# Shaping a Minibinder for the Arsenate Reductase ArsC

Our target is ArsC from Tissierella sp. Yu-01, an enzyme of the family that reduces arsenate to arsenite.

Target sequence: MKKKVAFICVHNSCRSQMAEGWAKKLGSEVLEVYSAGTENYHEVKPLAVQVMEESGVDMRGHYPKLLSDIPEEVDILITMGCNVVCPFIPNSHSEDWGLDDPSGGPIEGYRITRDLIKEKVEALIRRVENNEL

The site consists mostly of ArsC loops: Thr38 and Glu39, Ile70 through Glu73, and Asn83 through Pro90. Target Leu67 and Ser68 add a short helical edge. The binder has 63 residues and two helices.

Starting binder: QSKFLRDLRLMYENFRQNMRALRRGLRQGDVSPEEARRLARIITRTFIFMARRRIRREIEENQ

Structure prediction before any mutation:
């Protein structure tokens, strides 16, 4: 039975989109994957798309979403890095990944973030597969 | 019933934690007064939205 996971950041334009991309690519058999933000934004950051595509992750169809666009309750809630706003939706398990926002910086920051998110998603998938979540 | 109350309690505690972090950021100079007002509105609106949605679901489930 698939676990519902939601990845949340402020704009759903970078970190949470990278997490959605990795989780859909690597964990679609065990995860039902969602992402959202707490504020409106008009697009997924082009550099985020670019670095994900460098790693073979297709971001077509990805767009920024709000909490109203995803399930009211999930099994797993992941916040990408709570600074001041750390949103909550009802869940069975939550974590904050504490990631820096690479937006506005050089592409190398996006690549570092992409790779760190991959590692965290792989660990998350393993924990789900092992019934640890 | 107890899950409903737990969900609301956790939403409220999240709201309070976010407001404490905002006050800390303002006090430390990490957040401007204008940004603090904007973030406070977002934190409050998000809490109200989530609580209303959870209450509606509870009413529907107990019909």
């Amino acid at each position: 039975m698939k676990k519902k996971v939601a990845f949340i950041c402020v704009h759903n334009s970078c970190r949470s989109q990278m997490a959605e991309g990795w989780a859909k690519k690597l964990g679609s058999e065990v995860l039902e994957v969602y992402s959202a933000g707490t504020e409106n934004y008009h697009e997924v950051k082009p550099l985020a798309v670019q670095v994900m595509e460098e790693s073979g992750v297709d971001m077509r169809g990805h767009y920024p979403k709000l909490l109203s666009d995803i399930p009211e309750e999930v099994d797993i809630l992941i916040t990408m890095g709570c600074n001041v706003v750390c949103p909550f939706i009802p869940n069975s398990h939550s974590e904050d990944w504490g990631l820096d926002d690479p937006s506005g910086g050089p592409i190398e920051g996006y690549r570092i973030t992409r790779d760190l998110i991959k590692e965290k998603v792989e660990a998350l998938i393993r924990r789900v597969e092992n019934n640890e979540l | 019933q107890s899950k409903f109350l737990r969900d609301l309690r956790l939403m409220y505690e999240n709201f309070r934690q976010n407001m404490r972090a905002l006050r800390r950021g303002l006090r430390q100079g990490d957040v401007s007064p204008e940004e603090a007002r904007r973030l406070a509105r977002i934190i409050t609106r998000t809490f109200i939205f989530m609580a209303r949605r959870r209450i509606r679901r509870e009413i529907e489930e107990n019909q």

Every structure and outcome here is predicted by a computational model, and none has been tested in the laboratory. Each variant is compared with the incumbent, the best design so far. At first that is the starting binder, which has no reliable placement on ArsC. Residues belong to the binder unless marked as the target's.

## Leu22 to Tyr and Met50 to Lys

What happens if we swap Leu22 to Tyr in the first helix and Met50 to Lys in the second? Computed binding goes down. Both swaps make a hydrophobic position more polar, but neither design docks convincingly, so contacts cannot tell us why.

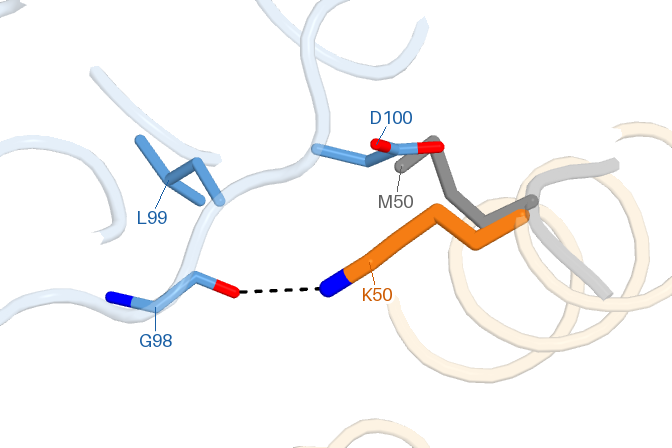
Met50 to Lys near target Gly98, Leu99 and Asp100, with the old binder laid onto the new pose, the old side chain gray, the new one orange and target residues blue. Each close-up shows one of several predicted models, with close polar atoms joined by dashes; a bond that most other predictions lack is treated as absent in the text.

## Lys3 to Ala and Ala21 to Asp

How does the first helix take Lys3 to Ala with Ala21 to Asp? The pair is predicted to diminish binding. The helix becomes more negative, but the binder's placement stays uncertain, and so does the cause.

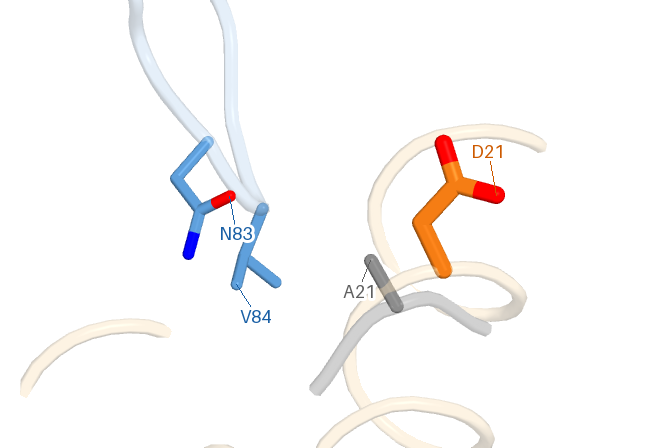
Ala21 to Asp beside target Asn83 and Val84.

## Leu39 to Pro, Arg53 to Met and Arg57 to Trp

What about Leu39 to Pro, Arg53 to Met and Arg57 to Trp, all in the second helix? Computed binding is essentially unchanged, and the starting binder stays. Met53 now rests against target Asp100 and Ile112, outside our site, while Pro39 and Trp57 find no lasting partner.

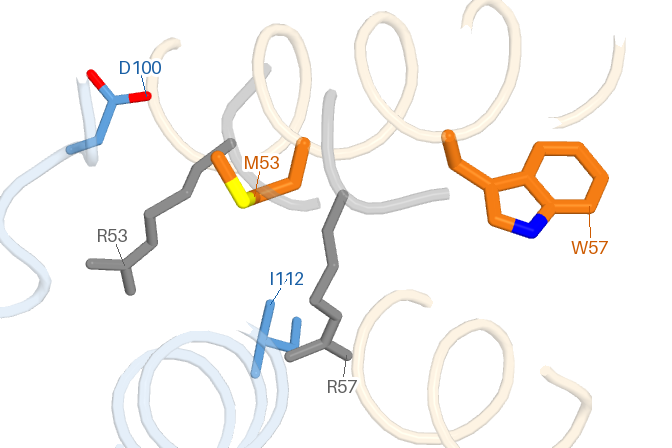
Arg53 to Met and Arg57 to Trp with target Asp100 and Ile112, the old binder superimposed on the new pose.

## Asp7 to Glu

Does Asp7 to Glu, in the first helix, make a difference? It is predicted to destabilize the complex. The side chain keeps its charge and gains a carbon, and without a trustworthy pose for either design the loss goes unexplained.

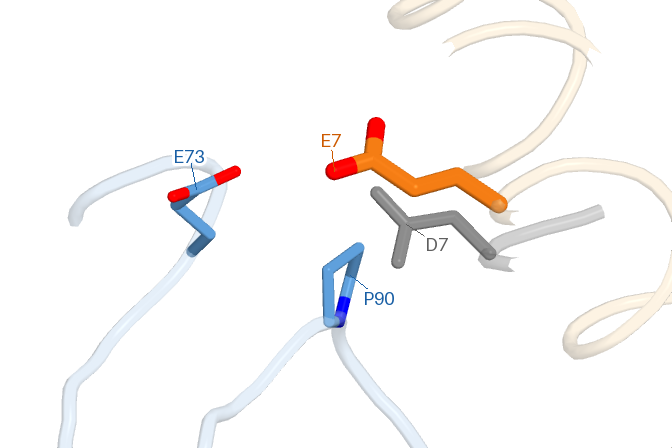
Asp7 to Glu near target Glu73 and Pro90.

## Ala51 to Val and Glu60 to Arg

What follows from Ala51 to Val and Glu60 to Arg in the second helix? The modelled interface improves greatly, and this variant becomes the incumbent.

The binder now takes a definite position, with Arg60 forming a salt bridge to target Glu72. Val51 has no consistent contact. Reversing a charge beside an acidic loop plausibly turns repulsion into attraction, although the swaps arrive together and neither can claim the gain alone.

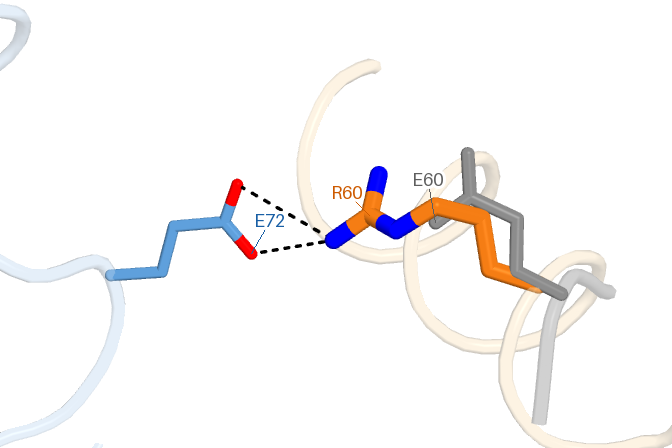
Glu60 to Arg with target Glu72.

## Arg53 to Glu

What does another charge reversal on that helix, Arg53 to Glu, do? Computed binding drops steeply. Arg53 hydrogen bonds to the backbone of target Leu67 and lies against target Glu72, whereas the variant has no dependable pose. Glutamate cannot donate that bond and is probably repelled by the neighboring acid.

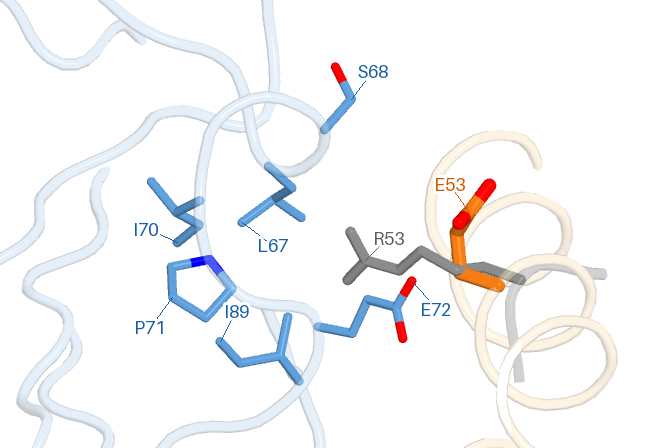
Arg53 to Glu among target Leu67, Ser68, Glu72 and Ile89.

## Arg53 to Trp

And if the swap is Arg53 to Trp? This too is predicted to destabilize the complex severely. The hold on target Leu67 and Glu72 gives way to uncertain docking. Since tryptophan is neutral, repulsion cannot explain both losses, which suggests that the position needs arginine's flexible reach and positive, hydrogen-bonding tip.

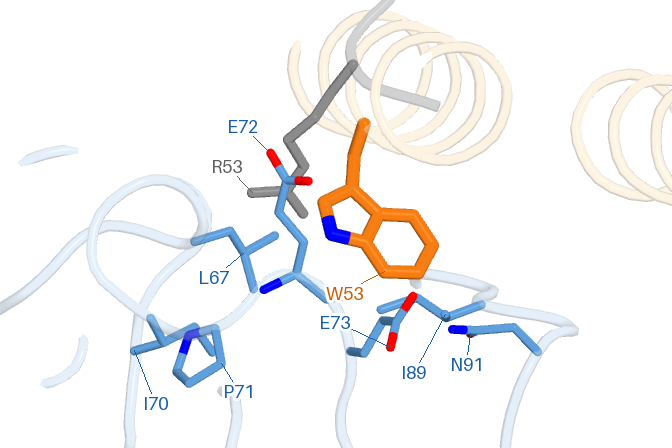
Arg53 to Trp among target Leu67, Glu72, Glu73 and Ile89.

## Leu22 to Ile

Does moving a branch, with Leu22 to Ile in the first helix, matter? The modelled interface holds about level, so the incumbent stays. Leu22 touches target Val84, while Ile22 meets target Val85. Ala21 picks up target Val84, but Asn18 loses its packing against target Cys86, as does Arg57 against target Glu73. The gains and losses seem to cancel.

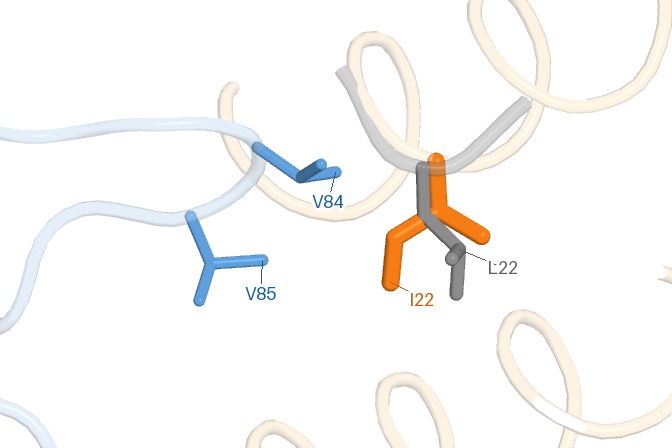
Leu22 to Ile beside target Val84 and Val85.

## Lys3 to Met and Asn14 to Pro

What should we expect from Lys3 to Met and Asn14 to Pro in the first helix? They are predicted to diminish binding sharply. In the incumbent, Lys3 forms a salt bridge with target Glu73, and Asn14 hydrogen bonds to the backbone of target Cys86 while leaning on target Phe88. The variant cannot be placed reliably. The lost charge, the lost amide or proline's disruption of the helix could each be responsible.

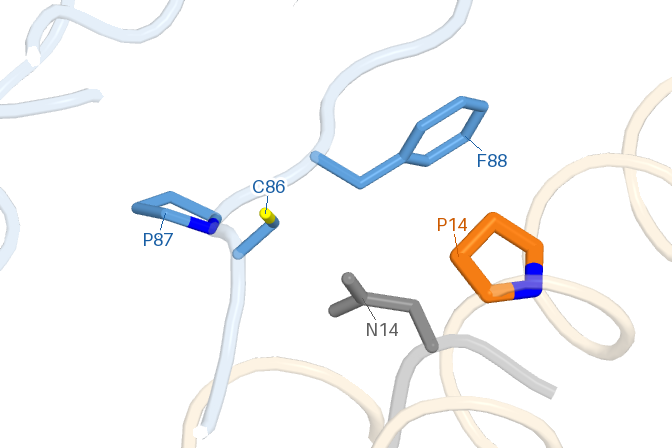
Asn14 to Pro beside target Cys86, Pro87 and Phe88.

## Met50 to Arg and Arg60 to Asn

How does the second helix fare with Met50 to Arg and Arg60 to Asn? The modelled interface deteriorates badly. Met50 sits against target Ile89 and Arg60 pairs with target Glu72, and without them no clear pose emerges. Pushing a charge into a hydrophobic patch and removing a salt bridge may both contribute.

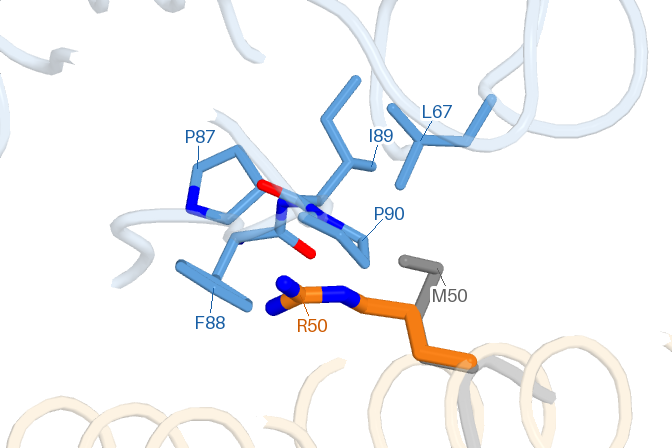
Met50 to Arg near target Leu67, Pro87 and Ile89, with the variant laid onto the earlier design's pose.

## Gly25 to Lys

What comes of adding a side chain late in the first helix, with Gly25 to Lys? This single swap is predicted to boost binding substantially, and it is carried forward.

Gly25 has no stable contact, but Lys25 lies against target Val84, presumably using its hydrocarbon stem. Asn14 gains packing against target Pro87 and a hydrogen bond to the backbone of target Phe88. Asn18 trades its packing against target Val85 and Cys86 for a hydrogen bond to the backbone of target Val84. Replacing flexible glycine may also steady the helix along this loop.

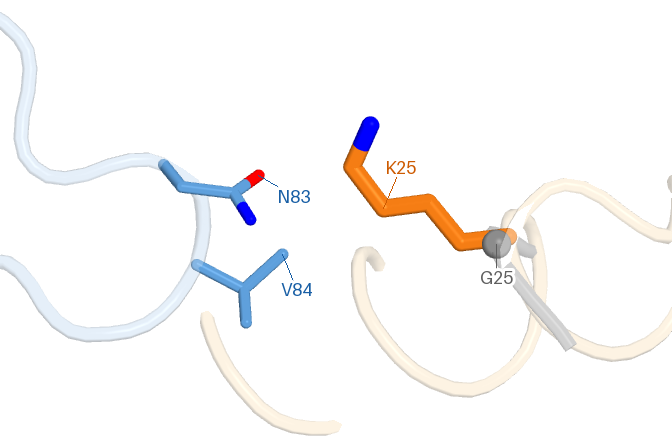
Gly25 to Lys beside target Asn83 and Val84.

## Arg16 to Glu, Thr44 to Ile and Thr46 to Val

Where do Arg16 to Glu in the first helix, and Thr44 to Ile and Thr46 to Val in the second, take us? Computed binding goes down. Positions 16 and 44 make no regular contact before or after. Thr46 grazes target Leu67 and Pro87, whereas Val46 settles against target Thr38. Asn18 also loses its hydrogen bond to target Val84, which may matter, but no single swap can be blamed.

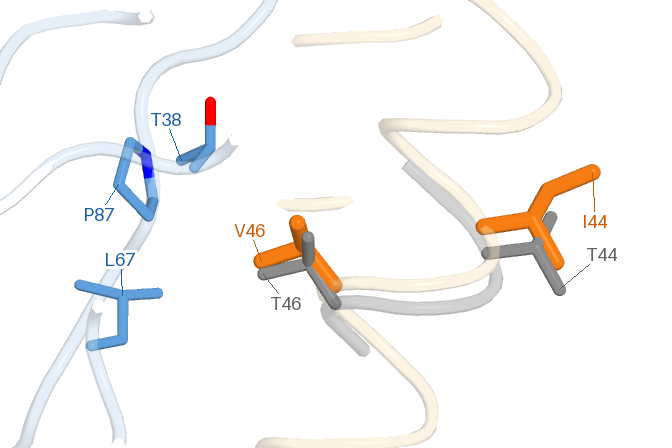
Thr46 to Val and Thr44 to Ile with target Thr38, Leu67 and Pro87.

## Asn14 to Gln, Thr46 to Val and Met50 to Leu

What if Thr46 to Val comes instead with Asn14 to Gln and Met50 to Leu? The combination is predicted to stabilize the complex, and all three swaps enter the incumbent.

Gln14 nestles against target Cys86 and Phe88, giving up the backbone hydrogen bonds of Asn14. Position 50 shifts from target Ile89 to target Leu67 and Pro87, a nonpolar surface that should suit leucine. Val46 only brushes ArsC. Asn18 regains packing against target Val85 and Cys86 and again loses its bond to target Val84, so that bond appears dispensable. Better packing may explain the gain, but the credit belongs to the set.

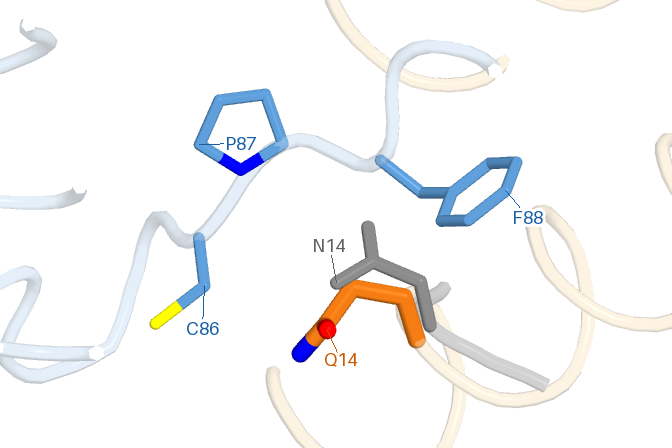
Asn14 to Gln beside target Cys86, Pro87 and Phe88.

## Gln14 to Val

How does that first-helix position respond to Gln14 to Val? The modelled interface deteriorates. Both side chains touch target Cys86 and Phe88, so the contacts offer no explanation. Perhaps an amide suits this stretch of target backbone better than a short, branched hydrocarbon does.

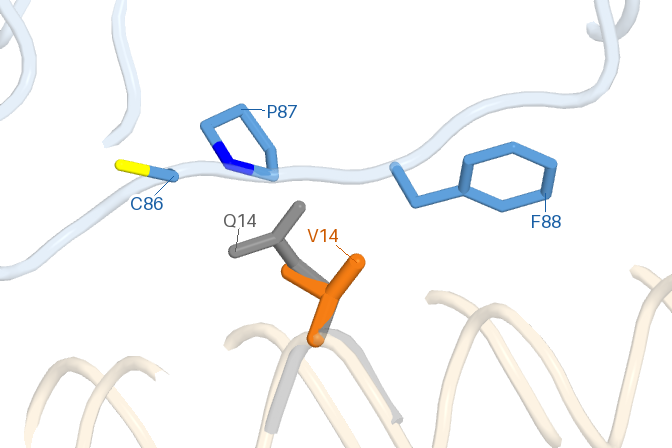
Gln14 to Val with target Cys86, Pro87 and Phe88.

## Lys25 to Ser, Leu50 to Trp and Arg57 to Met

What is the effect of Lys25 to Ser, Leu50 to Trp and Arg57 to Met, spread over both helices? Computed binding plunges, and the pose becomes unreliable. In the incumbent, Lys25 hydrogen bonds to target Asn83 and covers target Val84, Leu50 fits against target Leu67 and Pro87, and Arg57 forms a salt bridge with target Glu73. Serine may be too short, tryptophan too bulky or the missing charge too costly, and we cannot separate these effects.

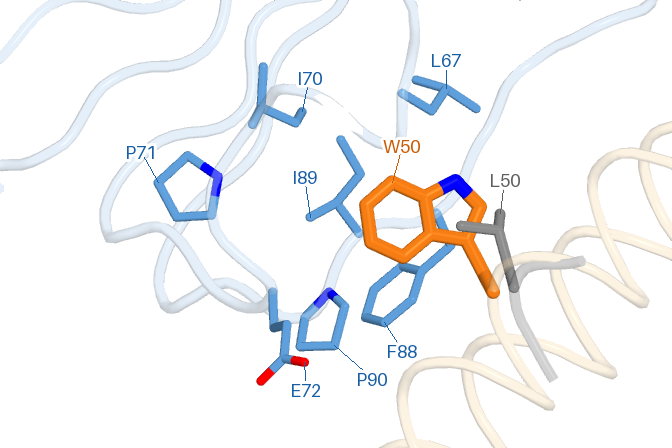
Leu50 to Trp among target Leu67, Ile70, Phe88 and Ile89.

## Ile42 to Asp

What happens when Ile42 to Asp puts an acid on the second helix? Computed binding scarcely moves, and the incumbent is kept. Ile42 contacts target Glu39 and Val85. Asp42 still touches that valine but brings like charges together, while Val46 gains firmer contact with target Val85. The added packing may offset the repulsion.

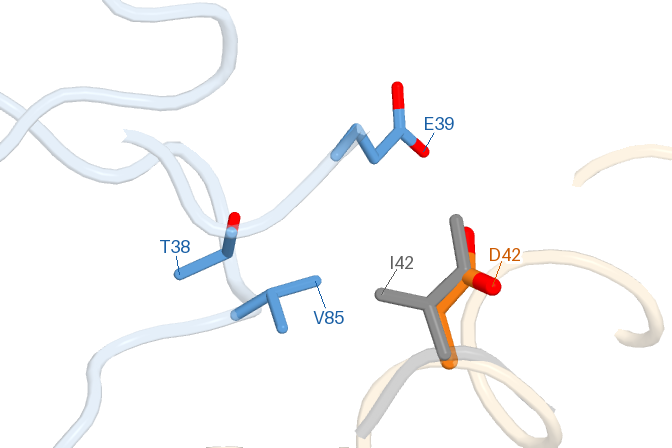
Ile42 to Asp near target Thr38, Glu39 and Val85.

## Leu10 to Asp and Ile43 to Phe

How about Leu10 to Asp in the first helix with Ile43 to Phe in the second? The pair is predicted to destabilize the complex greatly. Position 10 still meets target Phe88, and position 43 still meets target Val84 and Val85. However, Leu39, Ile42 and Phe49 lose their grip on target Val84, Val85 and Leu67, respectively. The larger ring may pry the second helix away, and aspartate is probably a poor partner for an aromatic surface.

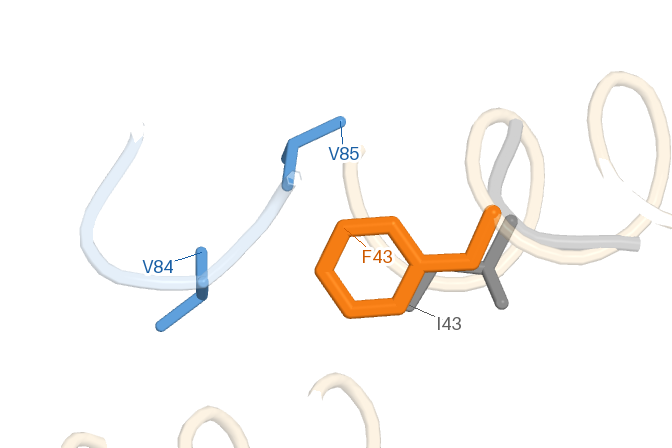
Ile43 to Phe beside target Val84 and Val85.

## Asn18 to Glu and Phe49 to Leu

What do Asn18 to Glu in the first helix and Phe49 to Leu in the second bring? The modelled interface deteriorates drastically. Asn18 lies along target Val84, Val85 and Cys86 and hydrogen bonds to that cysteine's backbone, while Phe49 covers target Leu67 and Ser68. The variant has no settled placement. A charge against the nonpolar loop, the loss of the ring, or both could be the cause.

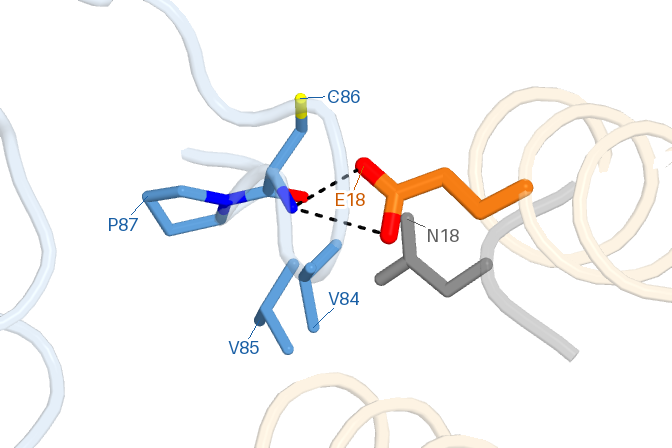
Asn18 to Glu along target Val84, Val85, Cys86 and Pro87.

## The resulting design

The best design overall carries Asn14 to Gln, Gly25 to Lys, Thr46 to Val, Met50 to Leu, Ala51 to Val and Glu60 to Arg. Its computed binding is far above that of the start, and its interface is predicted with confidence.

Final binder: QSKFLRDLRLMYEQFRQNMRALRRKLRQGDVSPEEARRLARIITRVFIFLVRRRIRREIRENQ

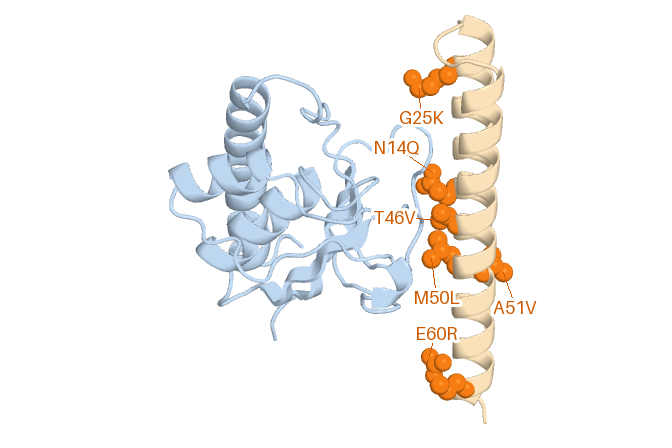
The whole final complex, with the target pale blue, the binder pale orange and side chains that differ from the start as orange spheres.

## What ArsC wants from a binder

The predictions favor two helices that cover the target's loop from Val84 through Pro90 with mostly hydrophobic side chains. Ala21, Leu22, Leu39, Ile42 and Ile43 gather around target Val84 and Val85, Leu10 and Met11 meet target Phe88, and Phe49 and Leu50 extend the patch to target Leu67. Within this surface, the predictions favor neutral amides at positions 14 and 18, and a lysine at 25 that reaches target Asn83 and Val84.

At the acidic rim, they favor long, positive side chains. Lys3 and Arg57 pair with target Glu73, Arg60 with target Glu72, and Arg38 with target Glu39. Arg53 spans the backbone of target Leu67 and target Glu72, and accepts neither replacement tried.

Positions 22 and 42 show some latitude. The predictions argue against glutamate or tryptophan at 53, glycine at 25 and valine at 14. Less certainly, because these swaps come in groups, they also discourage proline at 14, charges at 10, 18 or 50, and bulky rings at 43 or 50.